Student: The target is a bacterial HIT-like protein: MTDDFYCDEVLSGKTRVDVVLETETVLAYHHTRPFWPVHIVVIPKRHVPSLTDLGDAPEALLHELMSVVRVVARQVEEEHGAARVLTNLGLYQDSKHLHFHVNSGDPRA

The starting binder is a nanobody: EVQLVESGGGLVQAGGSLRLFCAASGFTSSNYLAAWLRQAPGKRREWVAMITAGGSAYYADSVKDRFTISRDNAKNTVSLQMNSLKPEDTAIYFCAARESYGHDGPGAEIHWGQGTQVTVSS

A model of the two together, with the target as the first chain:
Amino acid sequence: MTDDFYCDEVLSGKTRVDVVLETETVLAYHHTRPFWPVHIVVIPKRHVPSLTDLGDAPEALLHELMSVVRVVARQVEEEHGAARVLTNLGLYQDSKHLHFHVNSGDPRA
Amino acid sequence: EVQLVESGGGLVQAGGSLRLFCAASGFTSSNYLAAWLRQAPGKRREWVAMITAGGSAYYADSVKDRFTISRDNAKNTVSLQMNSLKPEDTAIYFCAARESYGHDGPGAEIHWGQGTQVTVSS
Repeated sequence: MTDDFYCDEVLSGKTRVDVVLETETVLAYHHTRPFWPVHIVVIPKRHVPSLTDLGDAPEALLHELMSVVRVVARQVEEEHGAARVLTNLGLYQDSKHLHFHVNSGDPRA
Repeated sequence: EVQLVESGGGLVQAGGSLRLFCAASGFTSSNYLAAWLRQAPGKRREWVAMITAGGSAYYADSVKDRFTISRDNAKNTVSLQMNSLKPEDTAIYFCAARESYGHDGPGAEIHWGQGTQVTVSS
């Protein structure tokens, strides 16, 4: 298990994922080990540590990322009637790569 | 139940070194992340260092290049090597840890130790 799963596995192409939406700078895909019945991950293609630590990334990347999150969340809300959007910070992160979870349904046990 | 016990604190002169240890028990596997935080009297608790289940380490700017966090999964211990200590490093140092899912999910409960005192004299 690598510490930046997103850079090392998903964005490198080592792990194939079911893509929901992709732009030049952002990838949205179905989570490989979903915690909710609907669980989509939205990530920047470059390494960005977290929402509160953008590193050297321009804030325009955050705008592009949020635009994709809004599209994906609208689709989930329309299809399933409800959606949640969250991002983990600090000790709640398992990987220091900024990501959003767009999800719906009750968490799996 | 998860328990974290810190050790290795003490009095040390400025410029000296000290190694802290955190013994973790009660996790079902070595798939946990751990961190060190510190709190000086009258100040807010601040983050110092974190190590992921996979072994990647992250540091606060104030301790970068002076402190090293590491882990020994066989002994279920996490340690903090503190070099070039300064009086402003004086604080109670706390170990924290939680279960890790390997590629992020909803956060798990964070467990805390009781802390170990580090005092750096000038």

What is the site like?

Tutor: Mostly loops. One target stretch presents L91, Y92, D94 and K96, and another runs from H31 to the aromatic F35 and W36. The site also includes N88, H99 and H101, along with Y29 and the N-terminal M1, D3, F5 and Y6. Every structure and change in binding here is computed, not measured.

Student: What does I110Q do in the binder's CDR3?

Tutor: It makes binding less likely, by the model. Isoleucine rests against target L91 and Y92, whereas the glutamine candidate cannot be placed reliably. A polar amide probably suits that greasy patch poorly. The start remains the working design.

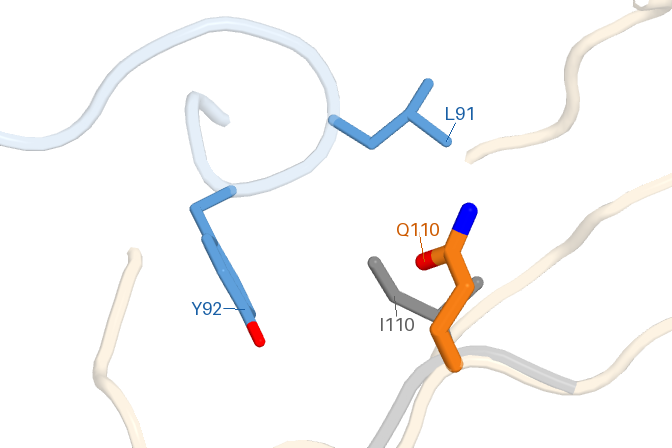
I110Q overlaid on the earlier pose near target L91 and Y92, with the old side chain gray, the new one orange and target residues blue. These views use one predicted model apiece and draw its polar contacts as dashes; the discussion ignores those that don't recur across predictions.

Student: And P106G, in the same loop?

Tutor: Binding is predicted to be about as likely as before, so the working design stays. Proline lies against target F35 and W36, while glycine only grazes F35. Other contacts shift, with binder D104 gaining a hydrogen bond to target N88, which may offset the lost packing.

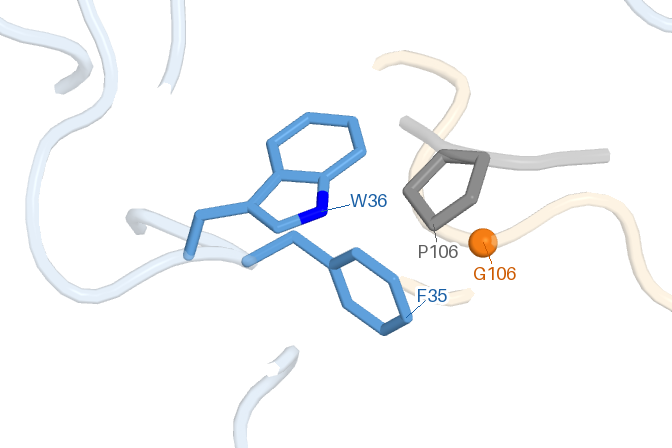
P106G beside target F35 and W36.

Student: What about R98K/H103E/P106G/G107I, all in CDR3?

Tutor: This candidate is far more likely to bind, by the model, and becomes the working design. Histidine at 103 touched target F5, H31 and R33, bonding to Y6 through its own backbone. Glutamate nestles among target F5, Y6, Y29, H31 and T32 and hydrogen-bonds to Y29 and T32, whose hydroxyls suit a carboxylate.

Binder K98 keeps the salt bridge to target D94 but loses arginine's bonds to the target backbone, while G106 and I107 make little contact. Glutamate is a plausible contributor, though this candidate cannot separate the edits.

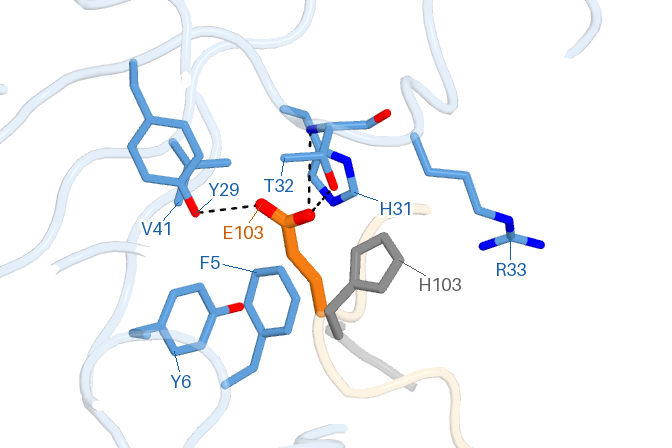
H103E among target F5, Y6, Y29, H31 and T32.

Student: How does A53P/E99R/G106P fare, spanning CDR2 and CDR3?

Tutor: The model finds it less likely to bind, so it is set aside. Proline at 106 regains the packing against target F35 and W36, while positions 53 and 99 only skim the target before and after. These contacts do not explain the decline.

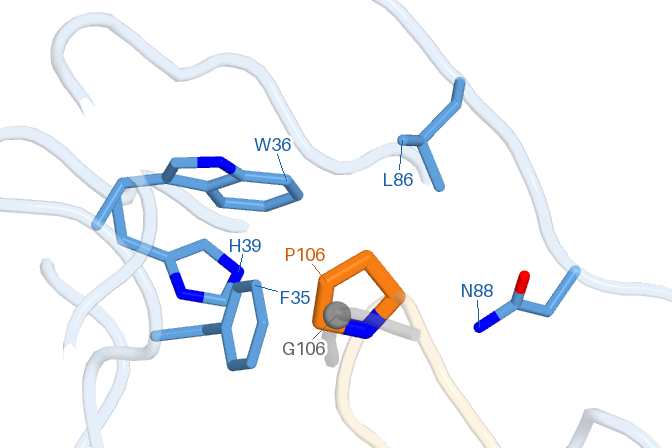
G106P near target F35 and W36.

Student: What happens with D104N in CDR3?

Tutor: Predicted binding becomes far less likely. Aspartate hydrogen-bonds to target N88, H99 and H101, and with asparagine no dependable complex emerges. The side chains are similar in size, so this polar pocket seems to need the charge or the acceptor oxygens of a carboxylate, despite target D94 nearby. Binder D104 stays.

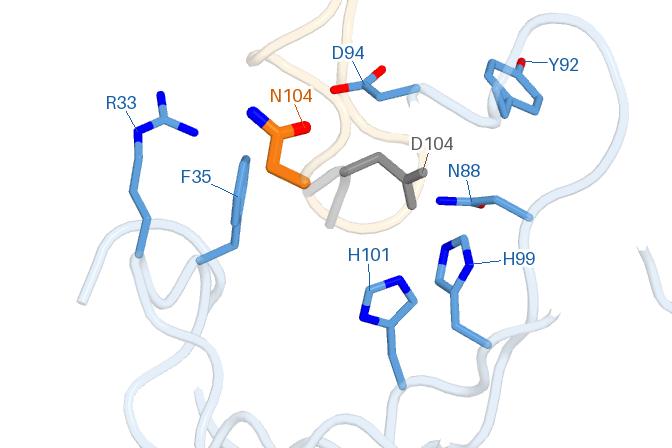
D104N superimposed on the earlier pose, near target N88, D94, H99 and H101.

Student: And S56T/G105R/I107G?

Tutor: It is more likely to bind, by the model, and all three edits carry forward. In CDR3, glycine at 105 hardly reached the target. Arginine lies along target H31, R33 and F35 and hydrogen-bonds to the backbone of R33 and P34, which may outweigh sitting near R33's positive charge. Binder T56 in CDR2 keeps serine's bond to target D3, and position 107 remains marginal.

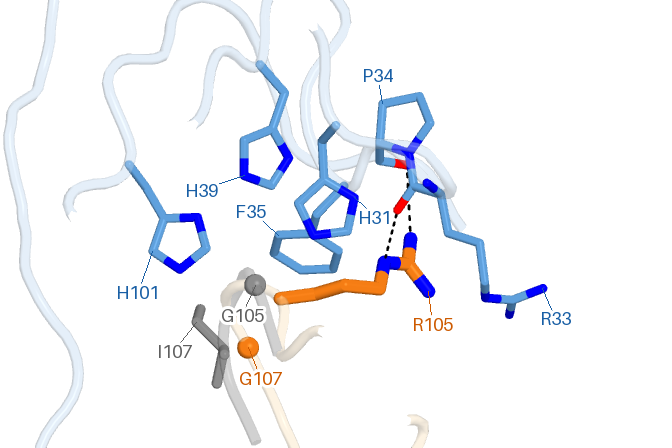
G105R/I107G near target H31, R33, P34 and F35.

Student: What comes of T52D/A96D/E99L/S100W?

Tutor: The candidate is computed to be far less likely to bind and is dropped. Binder T52 in CDR2 hydrogen-bonded to target D3, which an aspartate might repel. The three CDR3 positions had only glancing contacts. With no trustworthy structure for the candidate, the cause stays open.

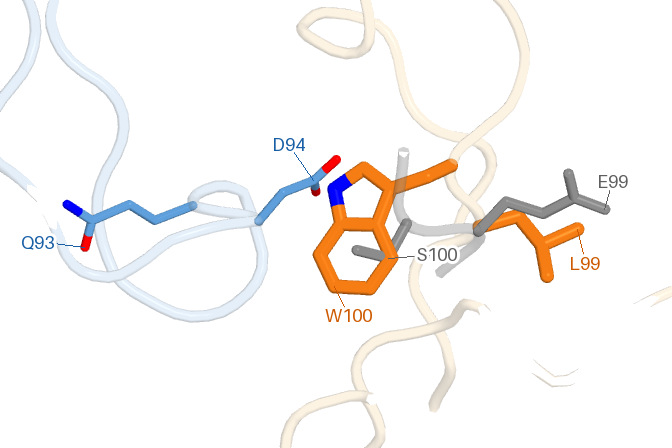
E99L/S100W laid over the earlier pose, beside target Q93 and D94.

Student: How about M50N/Y58D/K98H/G102I?

Tutor: Binding is far less likely, by the model, so nothing carries forward. In CDR2, M50 and Y58 leaned on target L91 and K96. In CDR3, K98 paired with target D94, and G102's backbone bonded to D94 and S95. The candidate has no reliable placement, and lost packing, lost charge or a crowded loop could each contribute.

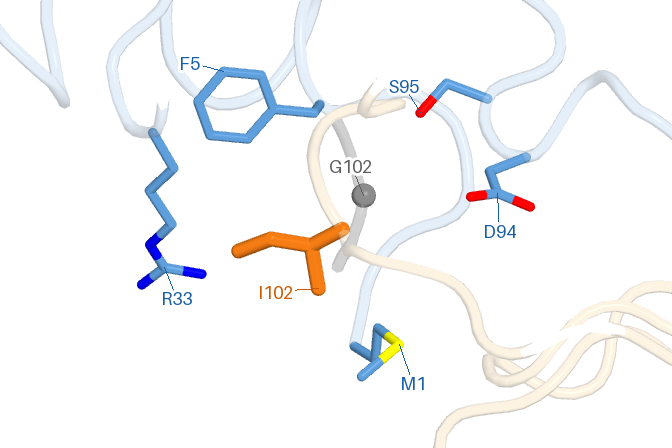
G102I near target F5, D94 and S95.

Student: What does E103F do?

Tutor: It leaves the nanobody far less likely to bind in the prediction, and E103 stays. Glutamate hydrogen-bonded to target Y29 and T32, while phenylalanine yields no convincing complex. Although aromatic residues line this pocket, it apparently needs a partner for those hydroxyls, and the ring may also be too bulky.

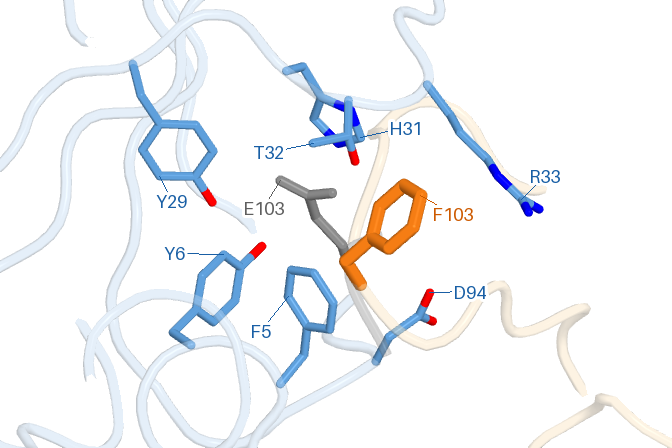
E103F among target F5, Y6, Y29 and T32.

Student: And R105M?

Tutor: The model rates it far less likely to bind, so it is not adopted. Methionine still touches target F35 but loses arginine's packing with H31 and R33 and its bonds to the backbone of R33 and P34. That suggests a long side chain is insufficient here without a hydrogen-bond donor.

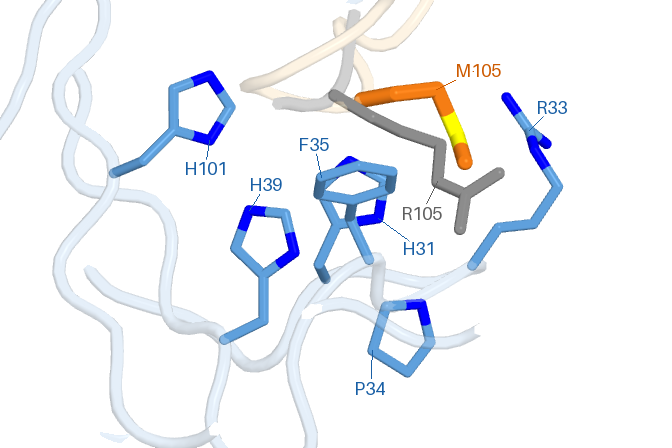
R105M beside target H31, R33, P34 and F35.

Student: Where does T56S/S100A/R105G/G106F lead?

Tutor: To a candidate far less likely to bind, by the model, leaving the working design unchanged. Phenylalanine at 106 gains broad packing, including target F35, W36 and L86, but glycine at 105 gives up the bonds to the R33 and P34 backbone. Binder S56 still bonds to target D3, and position 100 stays peripheral. The added hydrophobic contact seemingly cannot replace what is lost.

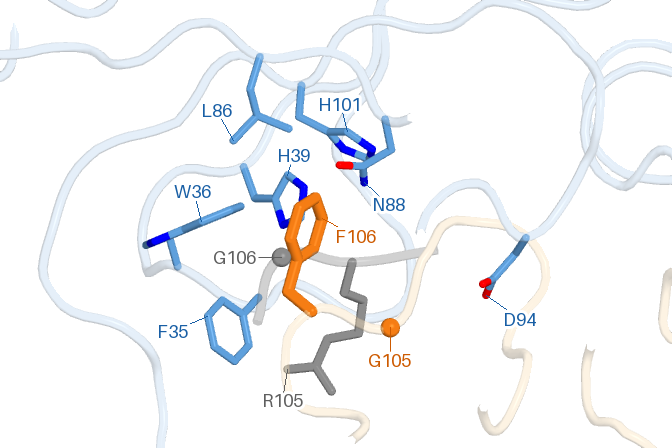
R105G/G106F near target F35, W36, H39 and L86.

Student: What about T52K/E99R/G106W?

Tutor: It is predicted to be less likely to bind and is passed over. Tryptophan reaches target F35, W36 and L86, where glycine made little contact. Lysine at 52 trades a hydrogen bond with target D3 for one with the Q93 backbone, and position 99 remains marginal. Binder D104 loses packing in its pocket, so the edits may disturb that anchor.

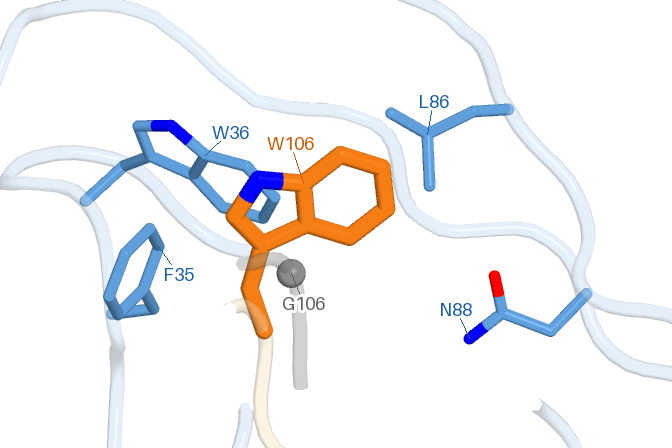
G106W beside target F35, W36, L86 and N88.

Student: How does R105N fare?

Tutor: By the model, it is more likely to bind, and it becomes the working design. Asparagine retains contact with target H31 and F35 and the bond to R33's backbone, though not the one to P34. It probably benefits from supplying a donor without putting a positive charge beside target R33.

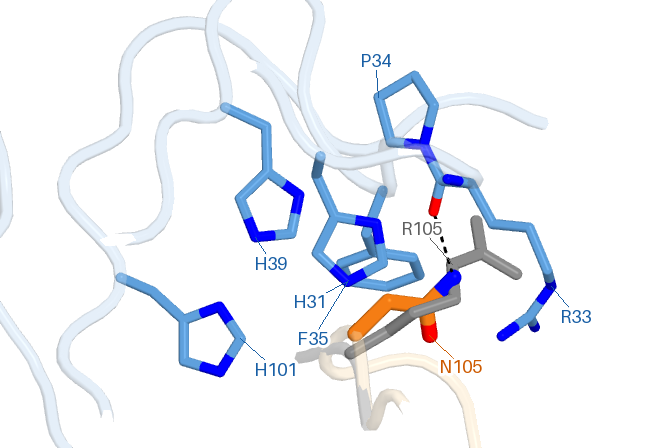
R105N near target H31, R33, P34 and F35.

Student: And N31Y/G102L/D104Q?

Tutor: Modelled binding is far less likely, and the edits are discarded. Binder N31 in CDR1 touched target M1, G102 bonded to target D94 and S95, and D104 occupied the polar pocket. No credible arrangement emerges afterward. Losing the carboxylate echoes D104N, but the other edits may matter too.

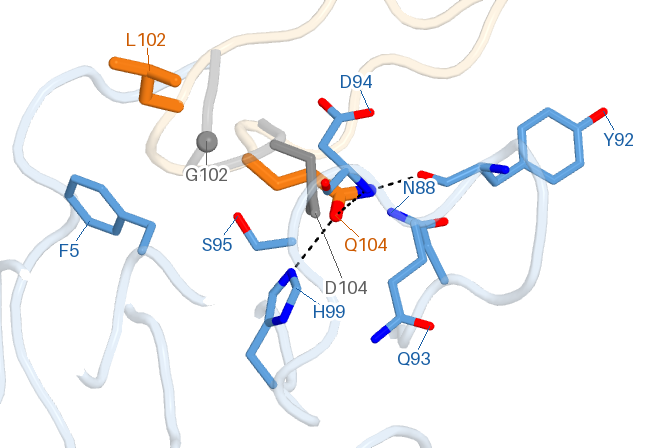
G102L/D104Q near target N88, D94, S95 and H99.

Student: What follows from A35W/T56H/G102H/N105M?

Tutor: The candidate is far less likely to bind, according to the model, so the working design holds. Tryptophan in CDR1 loses alanine's contact with target L91. Binder H56 touches target D3 without threonine's hydrogen bond, H102 meets target F5 instead of bonding to D94 and S95, and M105 loses the bond to R33's backbone. Exchanging hydrogen bonds for bulk plausibly hurts.

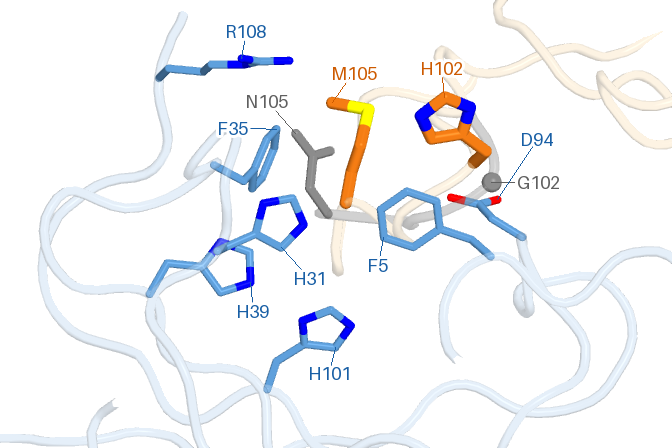
G102H/N105M near target F5, H31, F35 and D94.

Student: What about L33I/T56S/N105G?

Tutor: Binding comes out less likely in the model, and none is kept. In CDR1, isoleucine retains leucine's contact with target D94 and adds L91, while serine at 56 preserves the bond to target D3. Glycine at 105 bonds to target N88 through its backbone but loses asparagine's contacts with H31, R33 and F35, which looks like the main cost.

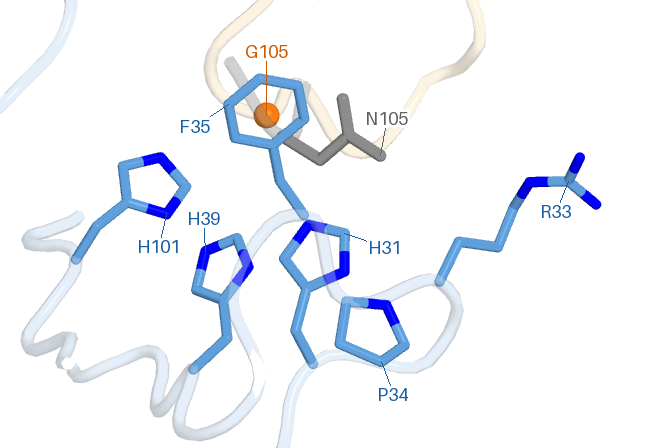
N105G beside target H31, R33 and F35.

Student: And L33Y/T52R/E103Q?

Tutor: The prediction is that it is far less likely to bind, so it is set aside. Tyrosine shifts position 33 from target D94 to L91, arginine replaces threonine's hydrogen bond to target D3 with a salt bridge, and glutamine keeps the bonds to target Y29 and T32. Some packing disappears, including binder K98 against target L91, but the contacts do not readily explain so large a drop.

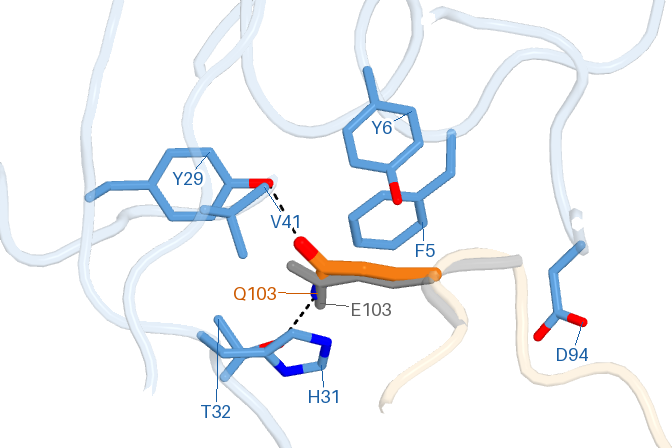
E103Q among target F5, Y6, Y29, H31 and T32.

Student: What does E103H do alone?

Tutor: It makes the design less likely to bind, by the model, so glutamate stays. Histidine fills the same pocket and also hydrogen-bonds to target Y29 and T32. That may be why it costs less than phenylalanine did. Glutamate's advantage could lie in charge or shape, which these similar contacts cannot settle.

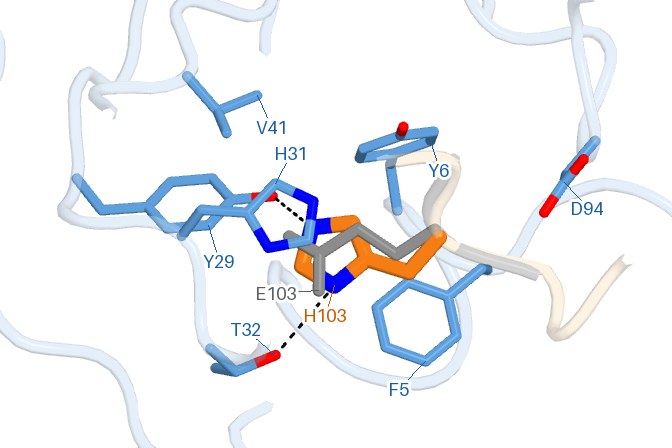
E103H among target F5, Y6, Y29, H31 and T32.

Student: How about L33Y/M50D/A96N/S100Y?

Tutor: The model judges it far less likely to bind, and it is not kept. Aspartate at 50 loses methionine's packing against target G90 and L91. Binder Y33 moves from target D94 to L91, Y100 adds contacts with target M1 and T2, and position 96 stays peripheral. Binder T52 and T56 also lose their bonds to target D3, suggesting that CDR2 comes loose.

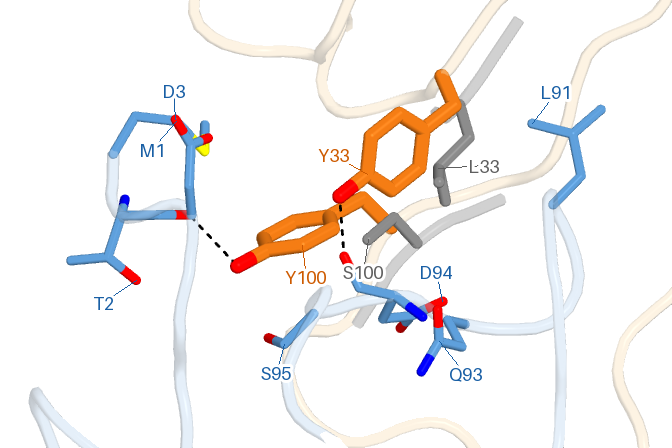
L33Y/S100Y near target M1, T2, L91 and D94.

Student: Which design is best overall?

Tutor: The one carrying S56T/R98K/H103E/G105N/P106G. By the model, it is far more likely to bind than the start, and its interface is predicted with confidence.

Its sequence is: EVQLVESGGGLVQAGGSLRLFCAASGFTSSNYLAAWLRQAPGKRREWVAMITAGGTAYYADSVKDRFTISRDNAKNTVSLQMNSLKPEDTAIYFCAAKESYGEDNGGAEIHWGQGTQVTVSS

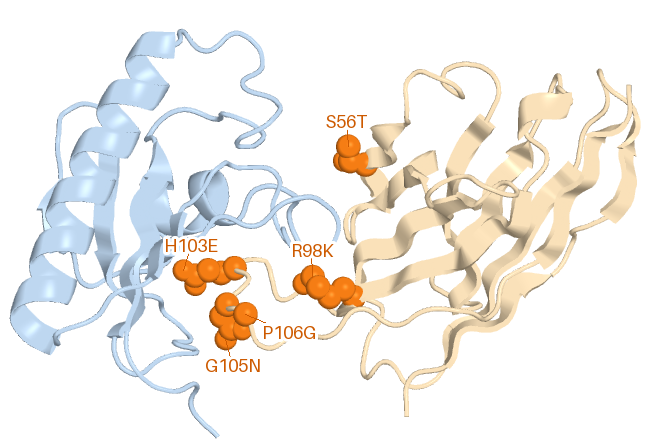
The whole final complex, with the target pale blue, the binder pale orange and side chains that differ from the start as orange spheres.

Student: So what does this target want from a binder?

Tutor: The predictions favor a CDR3 with well-matched polar side chains. Single edits support aspartate at 104 for target N88, H99 and H101, glutamate at 103 for target Y29 and T32, and a neutral donor, asparagine, at 105 for the backbone of target R33. They also support hydrophobic I110 against target L91 and Y92.

Combined edits suggest, less firmly, keeping binder G102 small, K98 positive beside target D94, A35 and M50 nonpolar against target L91, and hydroxyls at 52 and 56 for target D3.

The predictions disfavor replacing either carboxylate at 103 or 104, or putting a nonpolar side chain at 103 or 105. Aromatics at 106 add packing yet appear only in candidates less likely to bind, so avoid gaining bulk at the expense of the loop's hydrogen bonds.